Side-chain replacements in a nanobody against a DUF4397 protein

The starting design was a nanobody modelled against a DUF4397 domain-containing protein from Eubacteriales, sitting mainly on its CDR2 and CDR3 loops. All structures here were computed, and the binding outcomes are predictions drawn from them, not measurements.

Target: MDFCNKFQSSINLPNPITQVASMSYDLYQSIQGNFFLGSTDELIFGNGTRAWAGLFNPFNSNVNFFVYSWEVANTGDSPIRAQIWFNSYPTGQPMRVLTVAPGNTALCPLPKPKVKFLQATNVTSEPEDGVKAFVRRAQANTTVGDVEFGKFIFAPGGSFLIDLSNPEAPNEPAKAIVSYTWFEEKINC

Starting nanobody: QVQLQESGGGLVQPGGSLRLSCAASGDRFAKIPYGWYRQAPGHQRELVAVKEFEPLEFYTESVKGRFTISRDNARKMVYLQMNSLKPEDTAVYYCNARLRTVSGGKIRYYDYWGQGTQVTVSS

This is the structural model for those sequences.
């Protein structure tokens, strides 16, 4: 039954109806306080260094997390490469834990994520372990990204990481902002 | 592959402090998450604190603000500083190393444990 179109003028409903409402799963999770988002600082790299930003699921979190969307805003003047890594171990110091916001700010207390959002700059090597999933190229002064709708799923100990480099202009500085949205679901077993 | 030896346990009065030490042997110390667990008589072993990697620390709620986990990569030592000790902190404390491997995209954990050190908090 189409919830949004329940009536027409001049027509009586001939039978009892069971009214239902449907909602996208991301909205459902946000209403429950399980949807989160955040952005990095402007990450400085280039001239032989890299930067990364990642979502990390602590091994004791008791949640899976589901990447809803990711974006890389190239705020610099040359192209950059964004390599997505699944389940990699981060490298580089110092790593910085970032502030995360809930999508549902009407709850009291405000929801807090189990997943940690981290960044690092001045990194000299790729992430360790894991799988290179896919890559995107971001032209100067553009934003690239995608909505994954929760299709990238990470159990406790898993991670979703974007590794930034500038191989097309290796002797130039580079800068970018990475943004994530995700939801979390408690593991019942 | 990883061997762990705890020390620093003992008897202490409520409100006192102890520093537990864990000497690790084996390679790759800097890349392995280390943690502390405890087990009181009649209870299951519970996580107390873990340092998964440099900025990520976890503490069970009952010890937050009182316990601090740290490590010294040069000496291959992991520490648990326990302040403001309470009788309910009485337990055998175990050092843990949690080796994380990824094969074909799948994460697998291997836990290594020390022998444990007794902490008793009583007047």
């Amino acid at each position: 039954m189409d919830f949004c179109n329940k009536f027409q003028s001049s027509i009586n409903l001939p039978n009892p109806i069971t009214q239902v409402a449907s909602m996208s799963y991301d909205l459902y999770q946000s209403i429950q306080g399980n949807f989160f988002l955040g952005s990095t600082d402007e990450l400085i790299f280039g001239n032989g260094t890299r930067a990364w930003a990642g979502l990390f699921n602590p091994f004791n979190s008791n949640v899976n997390f589901f990447v809803y969307s990711w974006e890389v805003a190239n705020t610099g003047d040359s192209p950059i490469r964004a390599q997505i890594w699944f389940n990699s171990y981060p490298t580089g110091q110092p790593m910085r834990v970032l502030t995360v916001a809930p999508g549902n700010t009407a709850l009291c207390p405000l929801p807090k994520p189990k997943v940690k959002f981290l960044q690092a700059t001045n990194v000299t090597s790729e992430p360790e372990d894991g799988v290179k999933a896919f890559v995107r190229r971001a032209q100067a002064n553009t934003t690239v990204g995608d909505v994954e709708f929760g299709k990238f799923i990470f159990a406790p100990g898993g991670s979703f990481l974007i590794d930034l480099s500038n191989p097309e202009a290796p002797n130039e500085p580079a800068k970018a902002i990475v943004s994530y949205t995700w939801f979390e679901e408690k593991i019942n077993c | 592959q990883v061997q762990l030896q705890e020390s620093g346990g003992g008897l202490v009065q409520p409100g006192g402090s102890l520093r537990l030490s864990c000497a690790a042997s084996g390679d790759r110390f800097a890349k392995i998450p280390y943690g502390w667990y405890r087990q009181a008589p009649g209870h299951q072993r519970e996580l107390v604190a873990v340092k998964e990697f440099e900025p990520l620390e976890f503490y069970t709620e009952s010890v937050k603000g009182r316990f601090t986990i740290s490590r010294d990569n040069a000496r291959k030592m992991v520490y648990l500083q326990m302040n403001s000790l309470k009788p309910e902190d009485t337990a055998v404390y175990y050092c843990n190393a949690r080796l994380r491997t990824v094969s074909g995209g799948k994460i697998r954990y291997y836990d290594y444990w020390g022998q444990g050190t007794q902490v008793t908090v009583s007047s």

Numbering runs sequentially along each chain, not by an antibody scheme. In CDR2, Phe53, Pro55 and Leu56 covered a largely hydrophobic target patch that included Phe56, Tyr89, Met95 and Leu118. The binder's Val50, Glu52, Arg98 and Tyr109 gathered around target Phe59. In CDR3, Arg100 hydrogen-bonded to the backbone of target Asn87 and Gly157, while Lys31 in CDR1 formed a salt bridge with target Glu128. This design was the initial baseline.

The first variant combined Pro55 to Ser, Leu56 to Asp and Arg100 to Leu, and was predicted to bind much worse. It could not be placed reliably on the target. Polar groups replaced side chains that had covered target Leu118, and leucine cannot supply arginine's hydrogen bonds, so any of the replacements could have contributed.

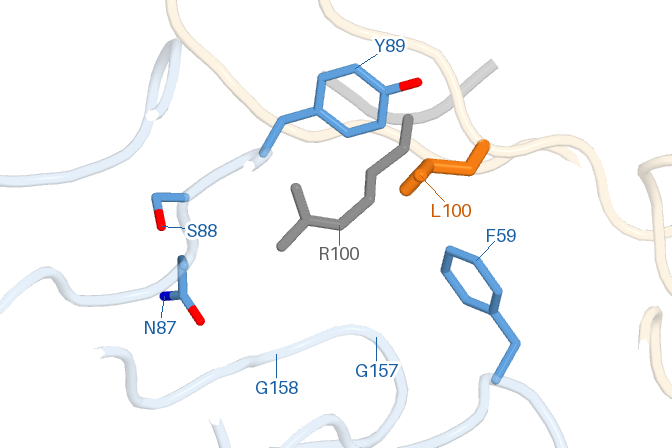
Arg100 to Leu near target Asn87 and Gly157, with the old side chain gray, the new one orange and target residues blue. In every panel, a dashed line is a polar contact in that particular model; the discussion ignores those that don't recur across predictions.

With Lys31 to Tyr, Glu52 to Met and Leu56 to Val, predicted affinity was lower. Tyr31 gave up the salt bridge and only grazed the target's Tyr89 to Gly92 loop, although binder Arg28 picked up target Glu128. Met52 stayed against target Phe59 but lost the hydrogen bond to its backbone, and the shorter Val56 no longer reached target Lys116.

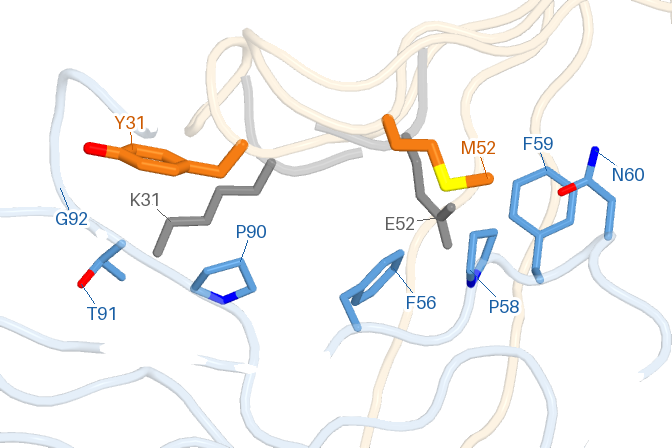
Glu52 to Met and Lys31 to Tyr, with target Pro58, Phe59 and Pro90 to Gly92.

Arg100 to Thr, on its own, lowered predicted affinity sharply. Threonine made no lasting contact, presumably being too short to reach the backbone of target Asn87 and Gly157. Neighbouring Val102 and Tyr109 lost contacts too, suggesting that the arginine helped seat CDR3.

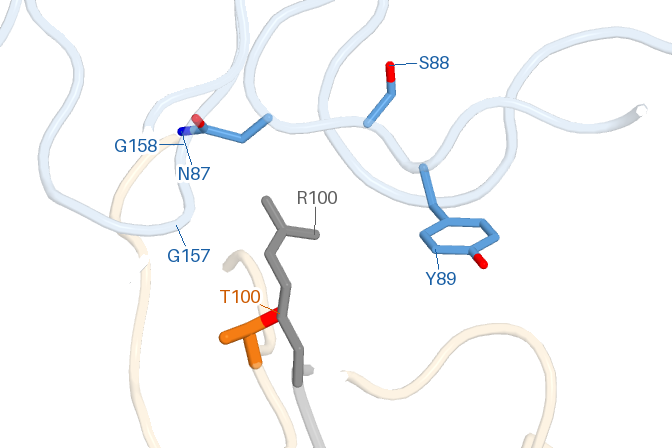
Arg100 to Thr beside target Asn87, Tyr89 and Gly157.

Ile107 to Leu left predicted affinity about the same and was not kept. Both isomers lay against target Asn87 and Gly157, so the position of the branch seemed to matter little.

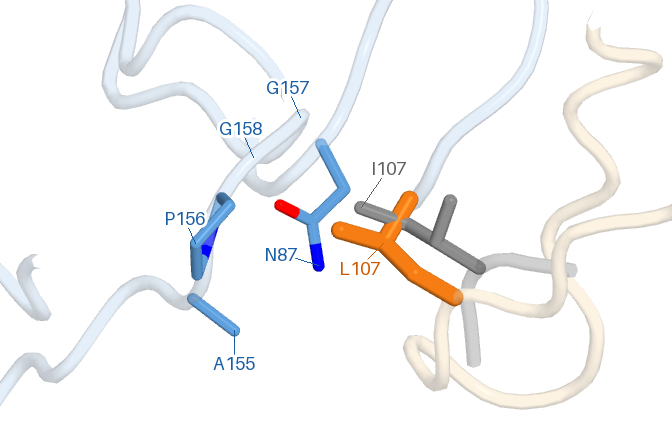
Ile107 to Leu beside target Asn87, Pro156 and Gly157.

The variant carrying Tyr109 to Arg was predicted to bind worse. Arginine still touched target Phe59, but binder Val50 and Glu52 no longer rested against that ring, while Pro33 and Arg100 now did. A flexible, charged chain may have supported this cluster less well than an aromatic ring.

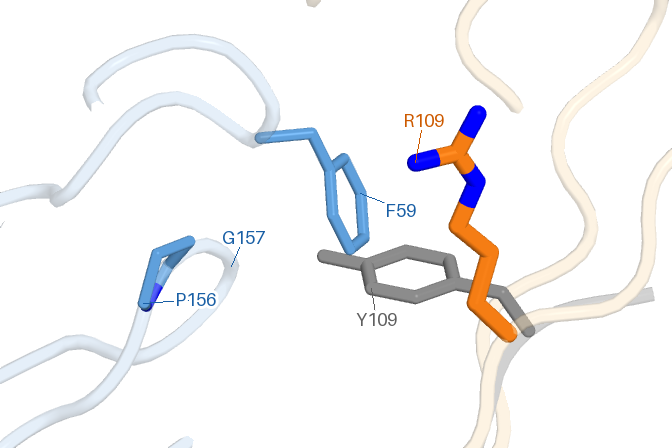
Tyr109 to Arg near target Phe59, Pro156 and Gly157.

Pairing Pro55 to Ala with Arg100 to Thr gave much lower predicted affinity. No dependable binding arrangement emerged. Alanine offers less surface to target Met95, Val97 and Leu118, but Thr100 had already been very costly alone, so little could be concluded about position 55.

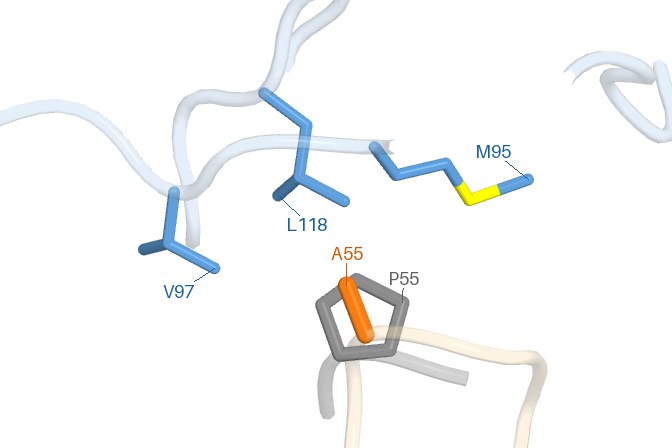
Pro55 to Ala facing target Met95, Val97 and Leu118.

Next came Ala30 to Arg, Phe53 to Met and Pro55 to Val, together predicted to bind better. Val55 kept proline's hydrophobic partners, Met53 held target Phe56, Tyr89 and Pro90 while releasing Met95 and Leu118, and Arg30 had no settled contact. Binder Glu52 gained a hydrogen bond to target Tyr89, and Pro33 met target Phe59. CDR2 may have settled more comfortably, though no single replacement could be credited. All three entered the baseline.

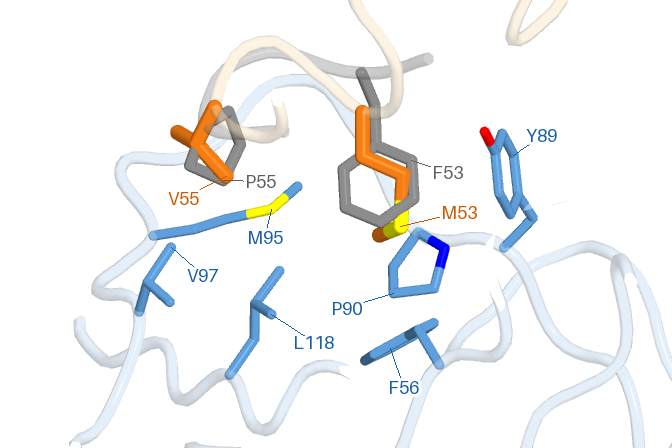
Phe53 to Met and Pro55 to Val against target Phe56, Tyr89, Pro90, Met95, Val97 and Leu118.

Predicted affinity fell with Leu56 to Phe. The ring reached target Phe56 and Leu118 as well as Lys116, which leucine had been touching, but binder Glu52 and Arg100 lost their interactions with target Tyr89. The added bulk probably disturbed the fit nearby.

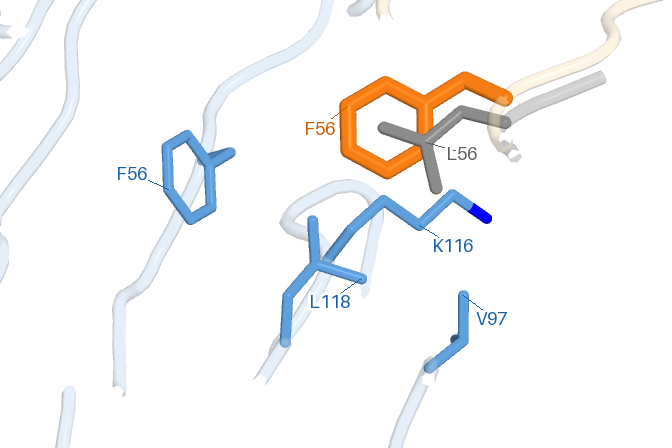
Binder Leu56 to Phe among target Phe56, Val97, Lys116 and Leu118.

Arg98 to Lys raised predicted affinity and was carried forward. Lysine lay against target Phe59 as arginine had. Binder Leu56 regained target Leu118 as Val55 let it go, and Tyr109 reached target Gly157. The slimmer cation may have fitted more easily, but the contacts gave no clear explanation.

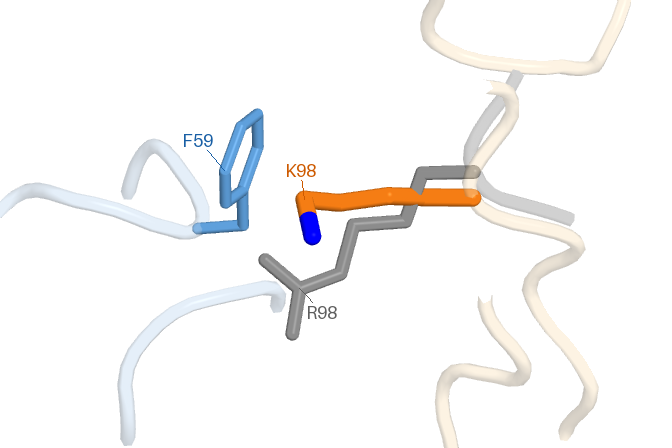
Arg98 to Lys beside target Phe59.

The combination of Val50 to Met, Glu54 to His and Arg100 to Glu was predicted to bind worse. The nanobody shifted on the target. Met50 retained target Phe59, while His54 moved to Tyr89, abandoning glutamate's contact with Thr91 and hydrogen bond to the Gly92 backbone. Arg100 had by now added a salt bridge to target Asp129, and Glu100 kept none of its interactions, plausibly through charge repulsion. New salt bridges from binder Arg30 to target Glu128 and Asp129 may have softened the loss.

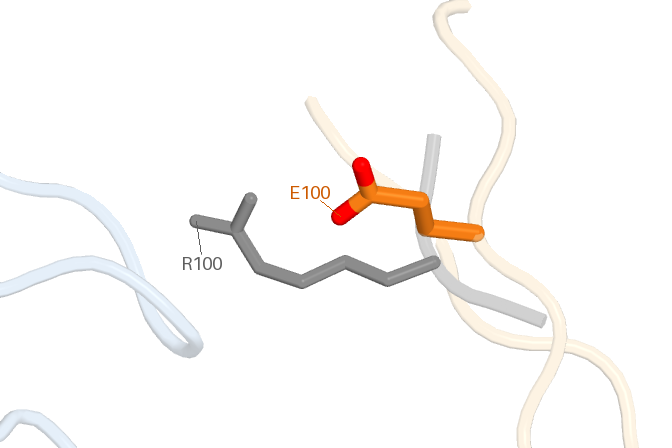
Arg100 to Glu, with the old binder laid onto the new pose and no target residue near enough to draw.

A variant with Leu56 to Pro, Phe58 to Tyr and Arg100 to Gln had much lower predicted affinity. Its position on the target was uncertain. Glutamine lacks the charge that had paired with target Asp129, and proline could have distorted CDR2. The effect of tyrosine, at a framework-adjacent position facing target Asn60, could not be separated out.

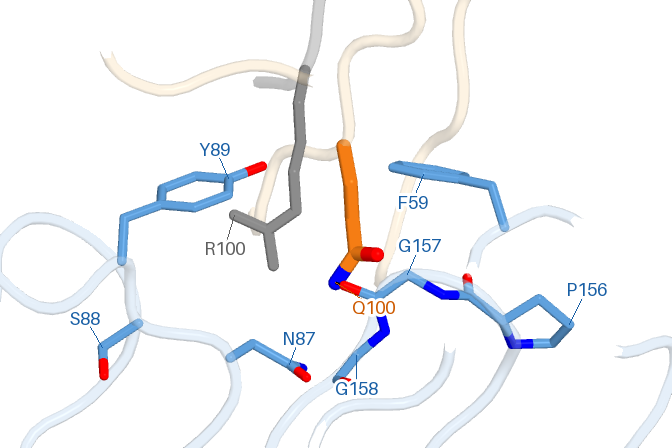
Arg100 to Gln near target Asn87, Tyr89 and Gly157.

Arg30 to Asn, Val50 to Pro and Ile107 to Arg were together predicted to bind much worse. Here too the model found no trustworthy placement. Arg30 had only brushed the target, so likelier causes were proline disrupting the binder strand facing target Phe59, or a long charged chain crowding target Asn87 and Gly157.

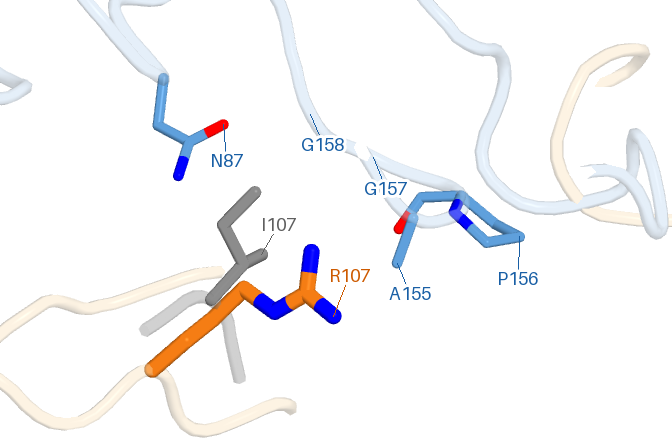
Ile107 to Arg near target Asn87 and Gly157, with the variant laid onto the earlier design's pose.

Predicted affinity was higher with Lys31 to Ile and Phe58 to Trp, and both joined the baseline. Ile31 surrendered the salt bridge to target Glu128 and found no regular partner, so that bridge appeared dispensable. Trp58 rested against target Asn60 as phenylalanine had. Its broader ring may have covered the amide better, but the replacements were not tried separately.

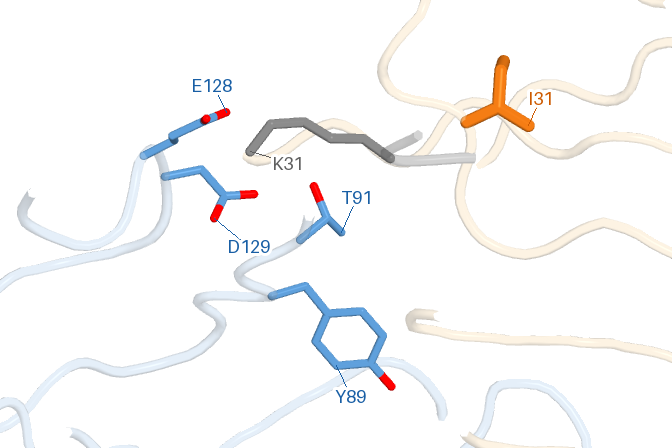
Lys31 to Ile near target Tyr89, Thr91, Glu128 and Asp129.

Leu56 to Ile, Lys106 to Arg and Ile107 to Val made essentially no difference to predicted affinity, and the baseline stood. Ile56 kept target Lys116 but not Leu118, position 106 remained disengaged, and Val107 preserved the contacts with target Asn87 and Gly157, as befits conservative changes.

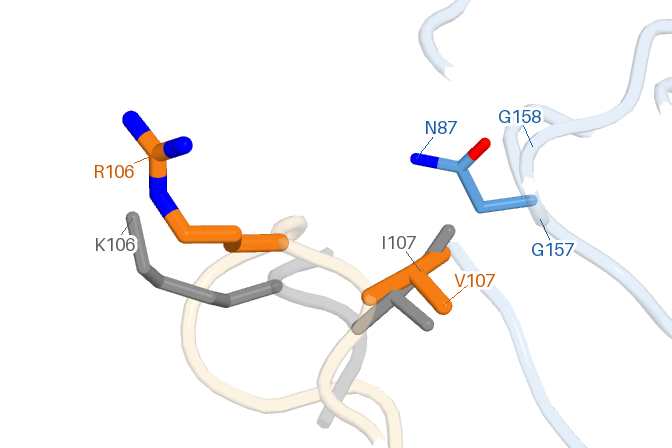
Ile107 to Val and Lys106 to Arg, with target Asn87, Gly157 and Gly158.

With Arg100 to Lys alone, the nanobody was predicted to bind much worse. Lysine still engaged target Tyr89 and the Gly157 backbone, but lost the hydrogen bond to Asn87 and the salt bridge to Asp129. Positive charge evidently was not enough, and arginine's broad guanidinium group was probably needed to span these partners.

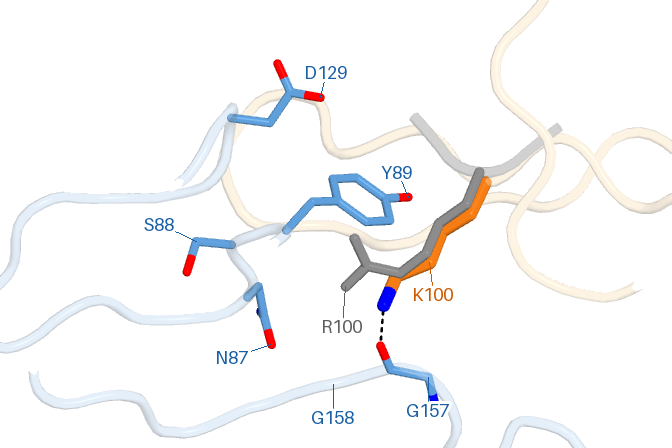
Arg100 to Lys among target Asn87, Tyr89, Asp129 and Gly157.

The best design carried Ala30 to Arg, Lys31 to Ile, Phe53 to Met, Pro55 to Val, Phe58 to Trp and Arg98 to Lys, and was predicted to bind much better than the start. In its confidently modelled interface, Arg30 formed salt bridges with target Glu128 and Asp129 and a hydrogen bond to the Tyr89 backbone.

Final nanobody: QVQLQESGGGLVQPGGSLRLSCAASGDRFRIIPYGWYRQAPGHQRELVAVKEMEVLEWYTESVKGRFTISRDNARKMVYLQMNSLKPEDTAVYYCNAKLRTVSGGKIRYYDYWGQGTQVTVSS

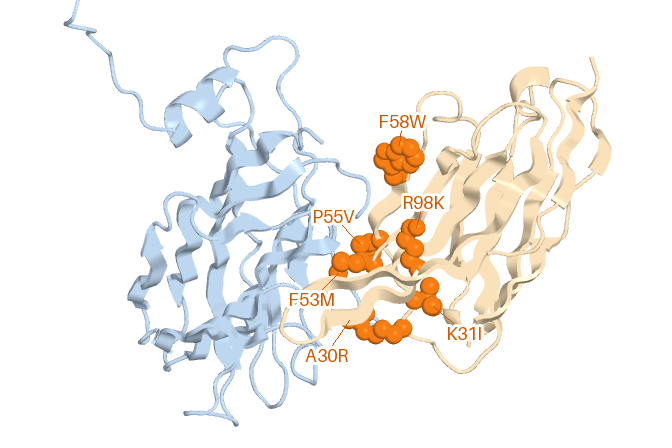
The whole final complex, with the target pale blue, the binder pale orange and side chains changed from the start as orange spheres.

Against this target, the predictions favored above all an arginine at binder position 100, linking the backbone of target Asn87 and Gly157 with Tyr89 and Asp129. They favored moderately sized hydrophobic side chains at binder 53, 55 and 56 over the target's Phe56, Met95 and Leu118 patch, and glutamates at binder 52 and 54 hydrogen-bonding to the target's Tyr89 to Gly92 loop. Around target Phe59, the preferred binder residues were Val50, Lys98 and Tyr109. The best design also set a large aromatic at binder 58 against target Asn60, while position 107 tolerated branched aliphatic residues. The changes to avoid were replacing Arg100, even with lysine, and putting phenylalanine at 56 or arginine at 109. Proline at 50 or 56, serine at 55, aspartate at 56 and arginine at 107 also looked unfavorable, but were seen only alongside other replacements.